# A minibinder on the helical face of NrdR

The surface covered here lies mostly toward the C-terminus of the transcriptional repressor NrdR: a nonpolar patch between helices, edged by charged side chains and a connecting loop. Structures and effects on binding all come from a predictive model, so they are plausible estimates rather than measurements.

Target sequence: MKCPFCGESETKVIDSRESDEQTRRRRECEKCSKRFTTYEKVENVNIIVLKKDGKKETFDIEKIRKGIEKAAEKRLEKEKIDSIVEVIEQKLRSMETNEIDSKKIGEEVMNQLKKVDKVSYIRFASVYREFTDVDEFKLEVEKLLKKNKGEGK

Starting binder, 71 residues: QRFIFLKYILSLNPKDDKDKDEKEILLLLWEFIWTGSKTTERKLRKKLKTSKVSSKFKKLIKEFIYIIVKQ

A model of the two together, with the target as the first chain:
């Protein structure tokens, strides 16, 4: 394991703890003597997305990224989009289940976009929710306006 | 994909002048959301002044225009 402080490849395990989900190891660098903790866990389980029609598909973070990029066209820098995507993926993978409702994924994306750009939020909502009712669109605009007033700052 | 909601708006069959005005406002708003065009903003504001839509709807659209312009 490579030392995160000096890059030395020679590190030693000084303590290990195992759980059902992961192994936690305390390590000490052979060169700089600094200590750090590593976790060994099962490779990321494929997340399954439950679609509205009952179909299942494998989670693909790049689909979410592309949706965000379209919604944020000419509004957000690549670095900001990258950080948003990273936060979303981390949240979804930290859930206790490997099956996630597509509605919940879209809600998480919209929650993140609402915090950074209201235009990107409504663009994404209009695509992701596939509005087939004018009242759904009006409701999303109202949610955006309430959040803006409620934030006060 | 962004055209799904636009296709829905275009498919509306307005039954009275209020519904006609609402459809036109939604089309202009959709264009404004994606373009930010000042020409479209002007058309949208003009349509709101002359429209038969509810005061609640006018207020909602005016506040949303403000958010778009402010950013």

The target's Ile122, Phe137, Val141, Leu144 and Leu145 form the patch, with Arg75, Arg123 and the stretch from Ser126 to Asp133 nearby. Every swap is in the binder, and residues numbered above 71 always belong to the target. Each variant is compared with the working design, the best one so far.

## Helices facing the nonpolar patch

I4N/L26Q/I67A/I68F changes binder residues that rest on the target: Ile4 on Glu130, Leu26 on Val134 and Phe137, Ile67 on Lys118 and Leu145, and Ile68 on Val119. Predicted binding diminishes sharply, and the model cannot place the binder reliably. Disturbing several nonpolar contacts at once may be too much, but no single swap can be blamed.

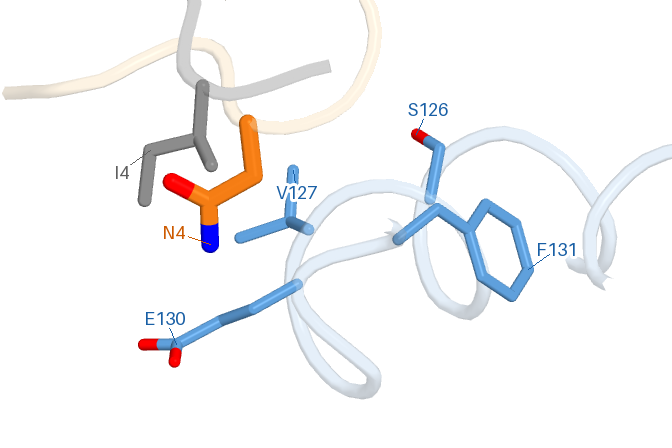
I4N overlaid on the earlier pose near Ser126, Val127, Glu130 and Phe131, with the old side chain gray, the new one orange and target residues blue. Only one of the repeated predictions is pictured each time, with dashes for its possible hydrogen bonds; the text goes by what most predictions agree on, which may be fewer bonds.

E63R reverses the charge of binder Glu63, which lies against Leu145. Predicted binding is essentially unchanged, and the starting design stays. Arginine keeps the contact, suggesting that the side chain's carbon stem matters more here than its charge.

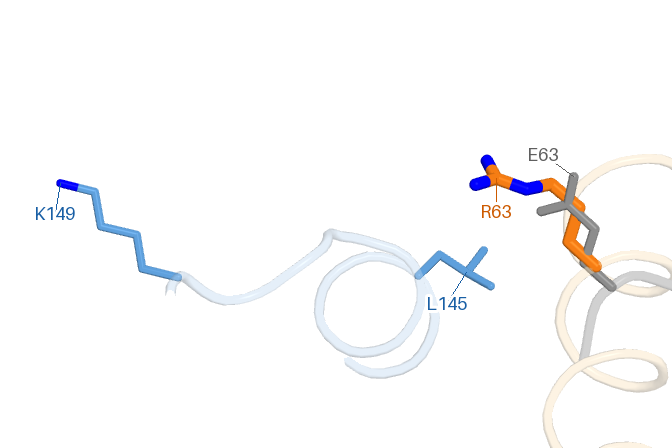
E63R beside target Leu145 and Lys149.

L60M/I67M replaces binder Leu60, against Lys138, Val141 and Glu142, and Ile67, against Lys118 and Leu145. The pair is predicted to boost binding and becomes the working design. Met60 keeps the same neighbors, while Met67 trades Leu145 for Leu144. Flexible methionine may settle better on this surface, though either swap could be responsible.

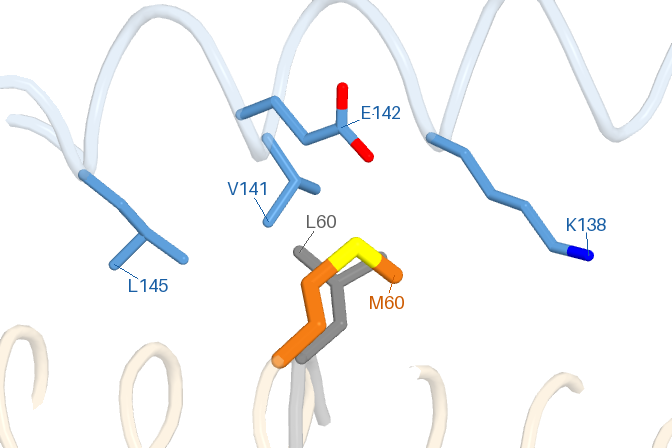
L60M with target Lys138, Val141, Glu142 and Leu145.

## The target loop and nearby arginines

I4N alone puts an amide where binder Ile4 leans on Glu130. This is predicted to diminish binding greatly, so it is dropped. Asn4 only grazes the loop region, and binder Ile33 loses Phe137. The swap apparently gives up packing without securing hydrogen bonds in return.

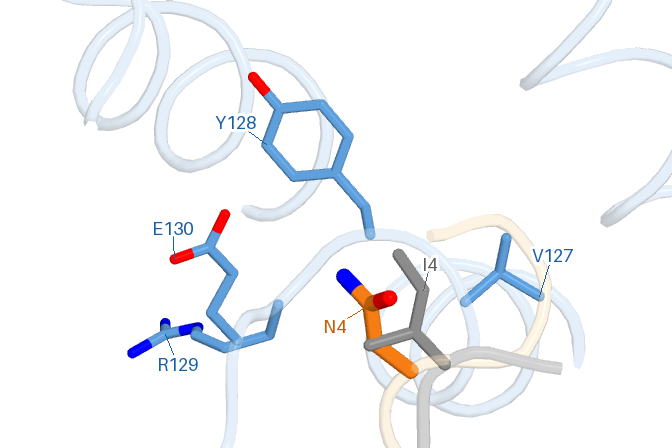
I4N near target Val127, Tyr128, Arg129 and Glu130, with the old binder overlaid on the new pose.

R2G/F3D/I4N/G36E combines that swap with changes at binder Arg2, which brushes Val127, and at Phe3 and Gly36, which have no lasting target contact. The model predicts a boost in binding, and all four are carried forward.

Asp3 hydrogen-bonds to Ser126. Asn4 bonds to the backbone of Val127, Tyr128 and Arg129, and the binder's own backbone at positions 4 and 5 pairs with the target's around Ser126. Glu36 forms salt bridges with Arg75 and Arg123. Asparagine's contribution evidently depends on context; perhaps the changes beside it let the chain approach the loop.

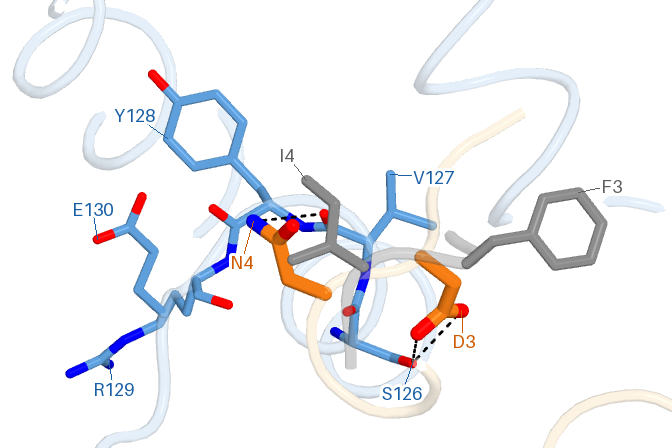
I4N and F3D along target Ser126 to Glu130, with the old binder overlaid on the new pose.

N4L/E36D/F57I/Q71K alters the binder's loop-binding Asn4 and salt-bridging Glu36, plus Phe57 on Lys138 and Gln71 on Val119. Binding is predicted to diminish steeply, and the variant is discarded. Leu4 touches Glu130 without the hydrogen bonds, and Asp3 loses its hold. The shorter Asp36 hardly reaches Arg75, Ile57 only skims Lys138, and binder Lys71 brings a positive charge near Arg75. Any of these could contribute.

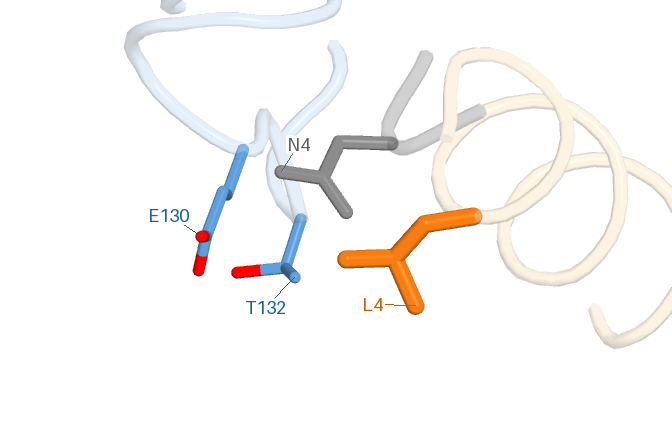
N4L near target Glu130 and Thr132, with the old binder overlaid on the new pose.

## Around Ile122 and Arg123

I33L/E63P changes binder Ile33, which contacts Ile122 and Arg123 and hydrogen-bonds to the latter through its backbone, and Glu63 on Leu145. The pair is predicted to diminish binding and is not kept. Leu33 preserves those contacts, but Pro63 hardly meets the target, and Asp3 disengages. Proline disrupts helical hydrogen bonding, making it the likelier cause.

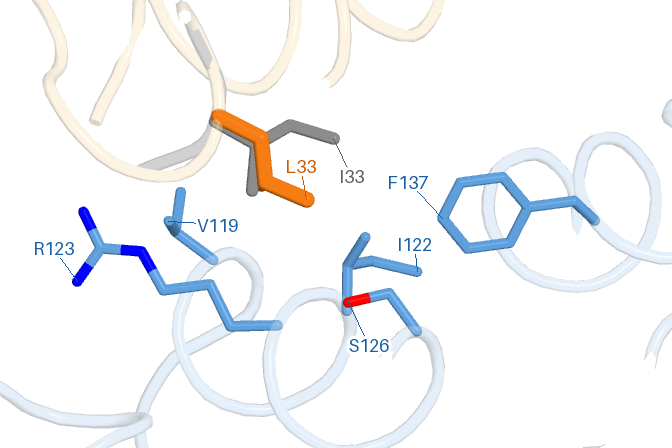
I33L among target Val119, Ile122, Arg123, Ser126 and Phe137.

I33F/W34D/E63W changes the same two positions and binder Trp34, which covers the target's Lys70, Ala71, Arg123 and Val127. Predicted binding diminishes severely, with no dependable pose, so the working design stands. Aspartate cannot replace tryptophan's broad surface, and the added rings may crowd their neighbors, but these effects cannot be separated.

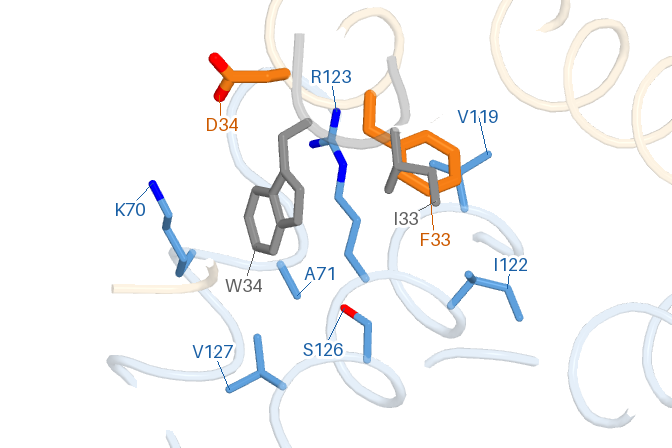
I33F and W34D with target Lys70, Ala71, Ile122, Arg123 and Val127.

## The loop edge and the fourth helix

N4K/E63Q/F64V replaces binder Asn4 at the loop, Glu63 on Leu145, and Phe64 on Ile122, Phe137 and Val141. Predicted binding holds about level, and the swaps are not adopted. Lys4 retains the backbone pairing and forms a salt bridge with Glu130, though it also nears the target's like-charged Lys52. Gln63 keeps Leu145, while Val64 touches only Val141. Unless gains mask losses, neither asparagine at 4 nor a ring at 64 is essential.

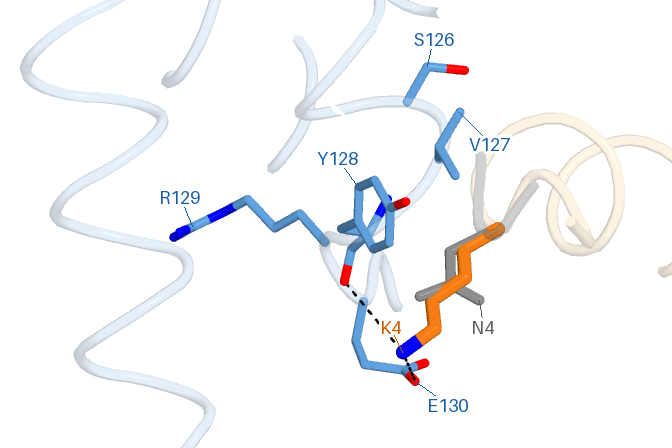
N4K alongside target Ser126 to Glu130.

D3F/N4I/F5I/M60L changes binder Asp3 and Asn4 on the loop edge, Phe5 against Ser126, Phe131 and Phe137, and Met60 on Lys138. The model expects binding to diminish greatly, and the variant is set aside. Phe3 rests on Val127 and Ile4 on Glu130, while Ile5 and Leu60 still pack against the target. The hydrogen bonds from positions 3 to 5 are gone, however, which probably explains much of the loss.

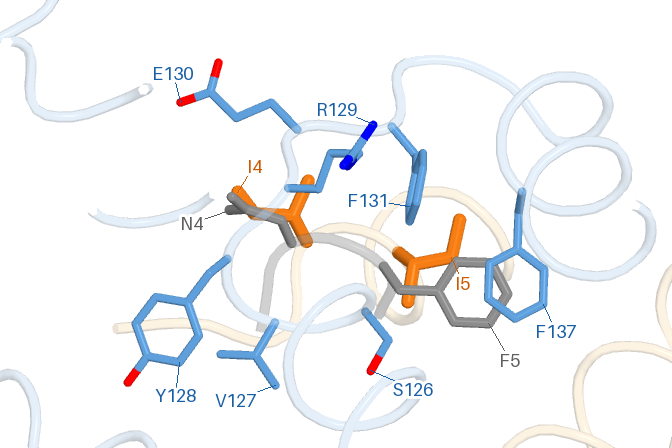
N4I and F5I with target Ser126 to Phe131 and Phe137.

L26R/E36M/M60I/F64Q alters binder Leu26, currently without a stable target contact, Glu36 between the arginines, Met60 on Lys138, and Phe64 on the patch. Binding is predicted to diminish heavily, and no trustworthy pose emerges, so none is retained. Methionine cannot form the salt bridges, and glutamine brings a polar group to a greasy surface; both are plausible costs.

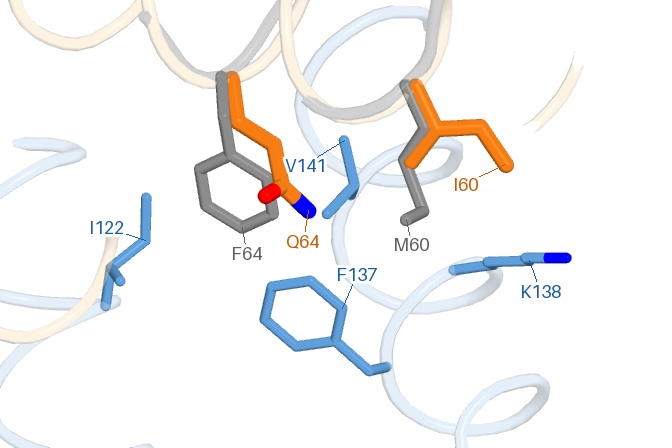
F64Q and M60I overlaid on the earlier pose near target Ile122, Phe137, Lys138 and Val141.

Q1S/E63Q/M67I changes binder Gln1, which grazes the target's Lys70, Glu63 on Leu145, and Met67 on Ile122, Leu144 and Leu145. This set is predicted to boost binding and becomes the working design. Ser1 makes no steady contact, and Gln63 keeps Leu145. The restored Ile67 holds methionine's partners and adds Lys118 and Val141, while binder Tyr66 gains Leu145. Fuller packing is a likely reason, though no swap is isolated.

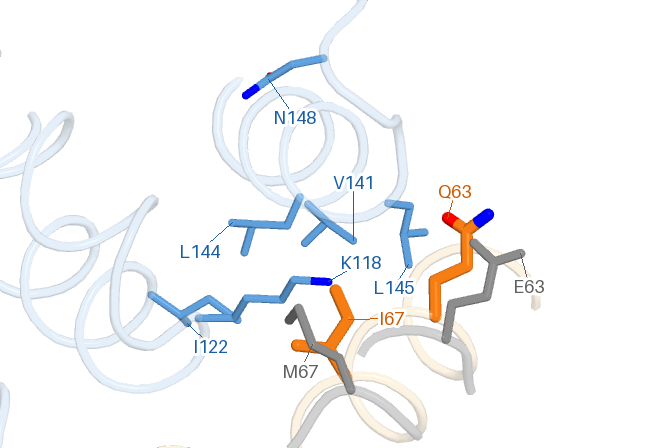
M67I and E63Q with target Lys118, Ile122, Val141, Leu144 and Leu145.

L26V/I67Y shrinks binder Leu26, now on Val134, and enlarges Ile67 in that cluster. Predicted binding diminishes markedly, and the pair is rejected. The pose shifts: Val26 meets Phe137, and Asp3 loses its contacts. Tyr67 lies on Lys118 and Val119, hydrogen-bonding to the former's backbone but leaving the rest of the cluster. Its ring may be too large for isoleucine's place.

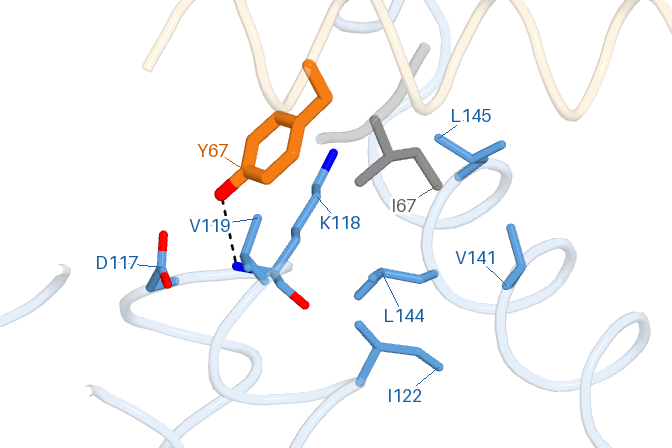
I67Y with target Lys118, Val119, Ile122, Val141, Leu144 and Leu145.

## Side chains around Phe137

F64A removes the binder ring that contacts Ile122, Phe137 and Val141. The swap is predicted to boost binding and joins the working design. Ala64 itself scarcely touches the target, but binder Leu29 gains Phe137 and Ile68 gains Val119. A small, helix-favoring residue may let its neighbors seat more closely.

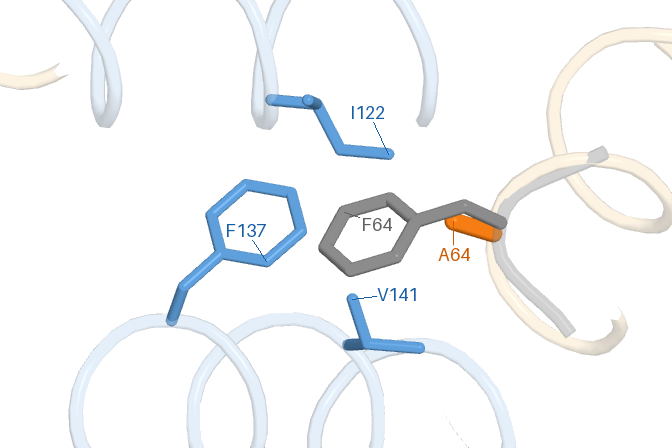
F64A facing target Ile122, Phe137 and Val141.

F5V/L29A/E36D/Y66V shortens binder Phe5, on Ser126, Phe131 and Phe137; Leu29, on Phe137; Glu36, at the arginines; and Tyr66, on Leu145. The prediction is for greatly diminished binding with no reliable placement, so the working design stays. Unlike the trimming at 64, these cuts may leave gaps that neighbors cannot fill.

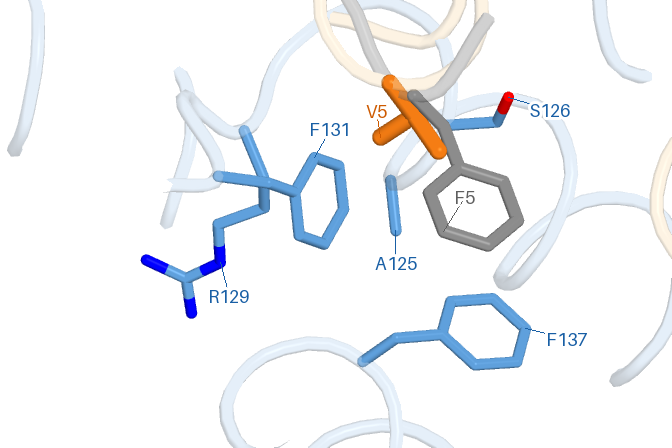
F5V overlaid on the earlier pose near target Ser126, Arg129, Phe131 and Phe137.

F5Y adds only a hydroxyl to the binder ring resting on Ser126, Phe131 and Phe137. It is predicted to diminish binding sharply and is not kept. Tyr5 makes the same contacts, so they do not explain the result. One possibility is that the hydroxyl is buried without a partner.

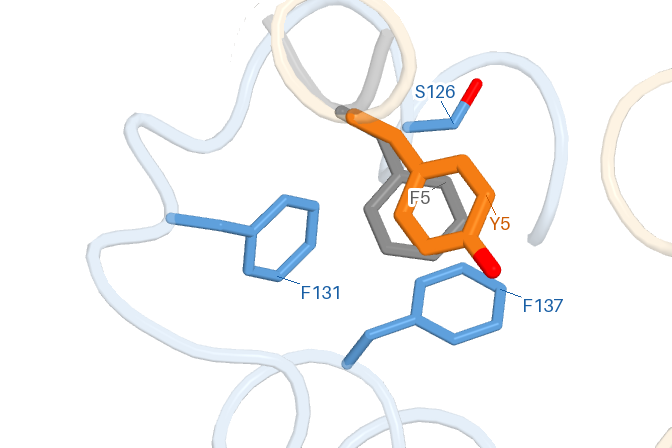
F5Y among target Ser126, Phe131 and Phe137.

A64E introduces a charge where binder Ala64 lightly touches Phe137 and Val141. Predicted binding diminishes substantially, and alanine stays. Glu64 just brushes Ile122, while binder Leu29 loses Phe137 and Ile67 loses Val141 and Leu144. A carboxylate is probably costly to bury here and seems to loosen the surrounding packing.

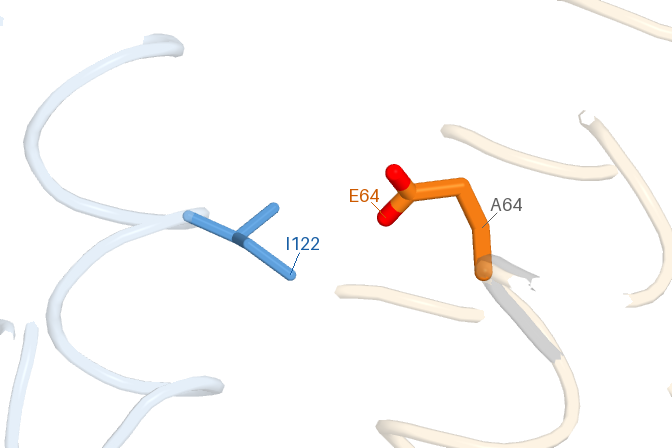
A64E near target Ile122, with the old binder overlaid on the new pose.

## What this surface asks of a binder

The best design overall carries Q1S/R2G/F3D/I4N/G36E/L60M/E63Q/F64A. It is predicted to bind far better than the start, with a confidently modelled interface.

Final sequence: SGDNFLKYILSLNPKDDKDKDEKEILLLLWEFIWTESKTTERKLRKKLKTSKVSSKFKKMIKQAIYIIVKQ

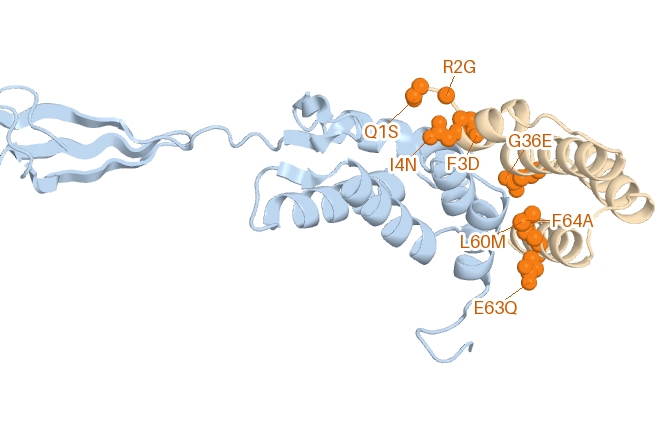
The final complex, with the target pale blue, the binder pale orange and side chains that differ from the start as orange spheres.

At the target loop, the predictions favor hydrogen bonding through binder Asp3, Asn4 and the backbone at positions 4 and 5, with Gly2 alongside. Asparagine fares well only with accompanying swaps, and lysine appears tolerable in its place. Glu36 offers the charge and reach for Arg75 and Arg123, although it is never tested alone.

Over the patch, they favor fitted nonpolar side chains: binder Phe5 against Phe131 and Phe137, Leu29 and Ile33 on Phe137, and Ile67 between Ile122 and Leu145. Trp34 covers Arg123 and Val127, and Met60 meets Val134 and Lys138. Position 64 does best small and nonpolar, while 63 accepts glutamate, arginine or glutamine.

The clearest things to avoid are tyrosine at 5 and glutamate at 64. Combined swaps also caution against nonpolar replacements at 3 and 4, a shorter or uncharged residue at 36, losing Trp34, proline at 63 and a bulky ring at 67.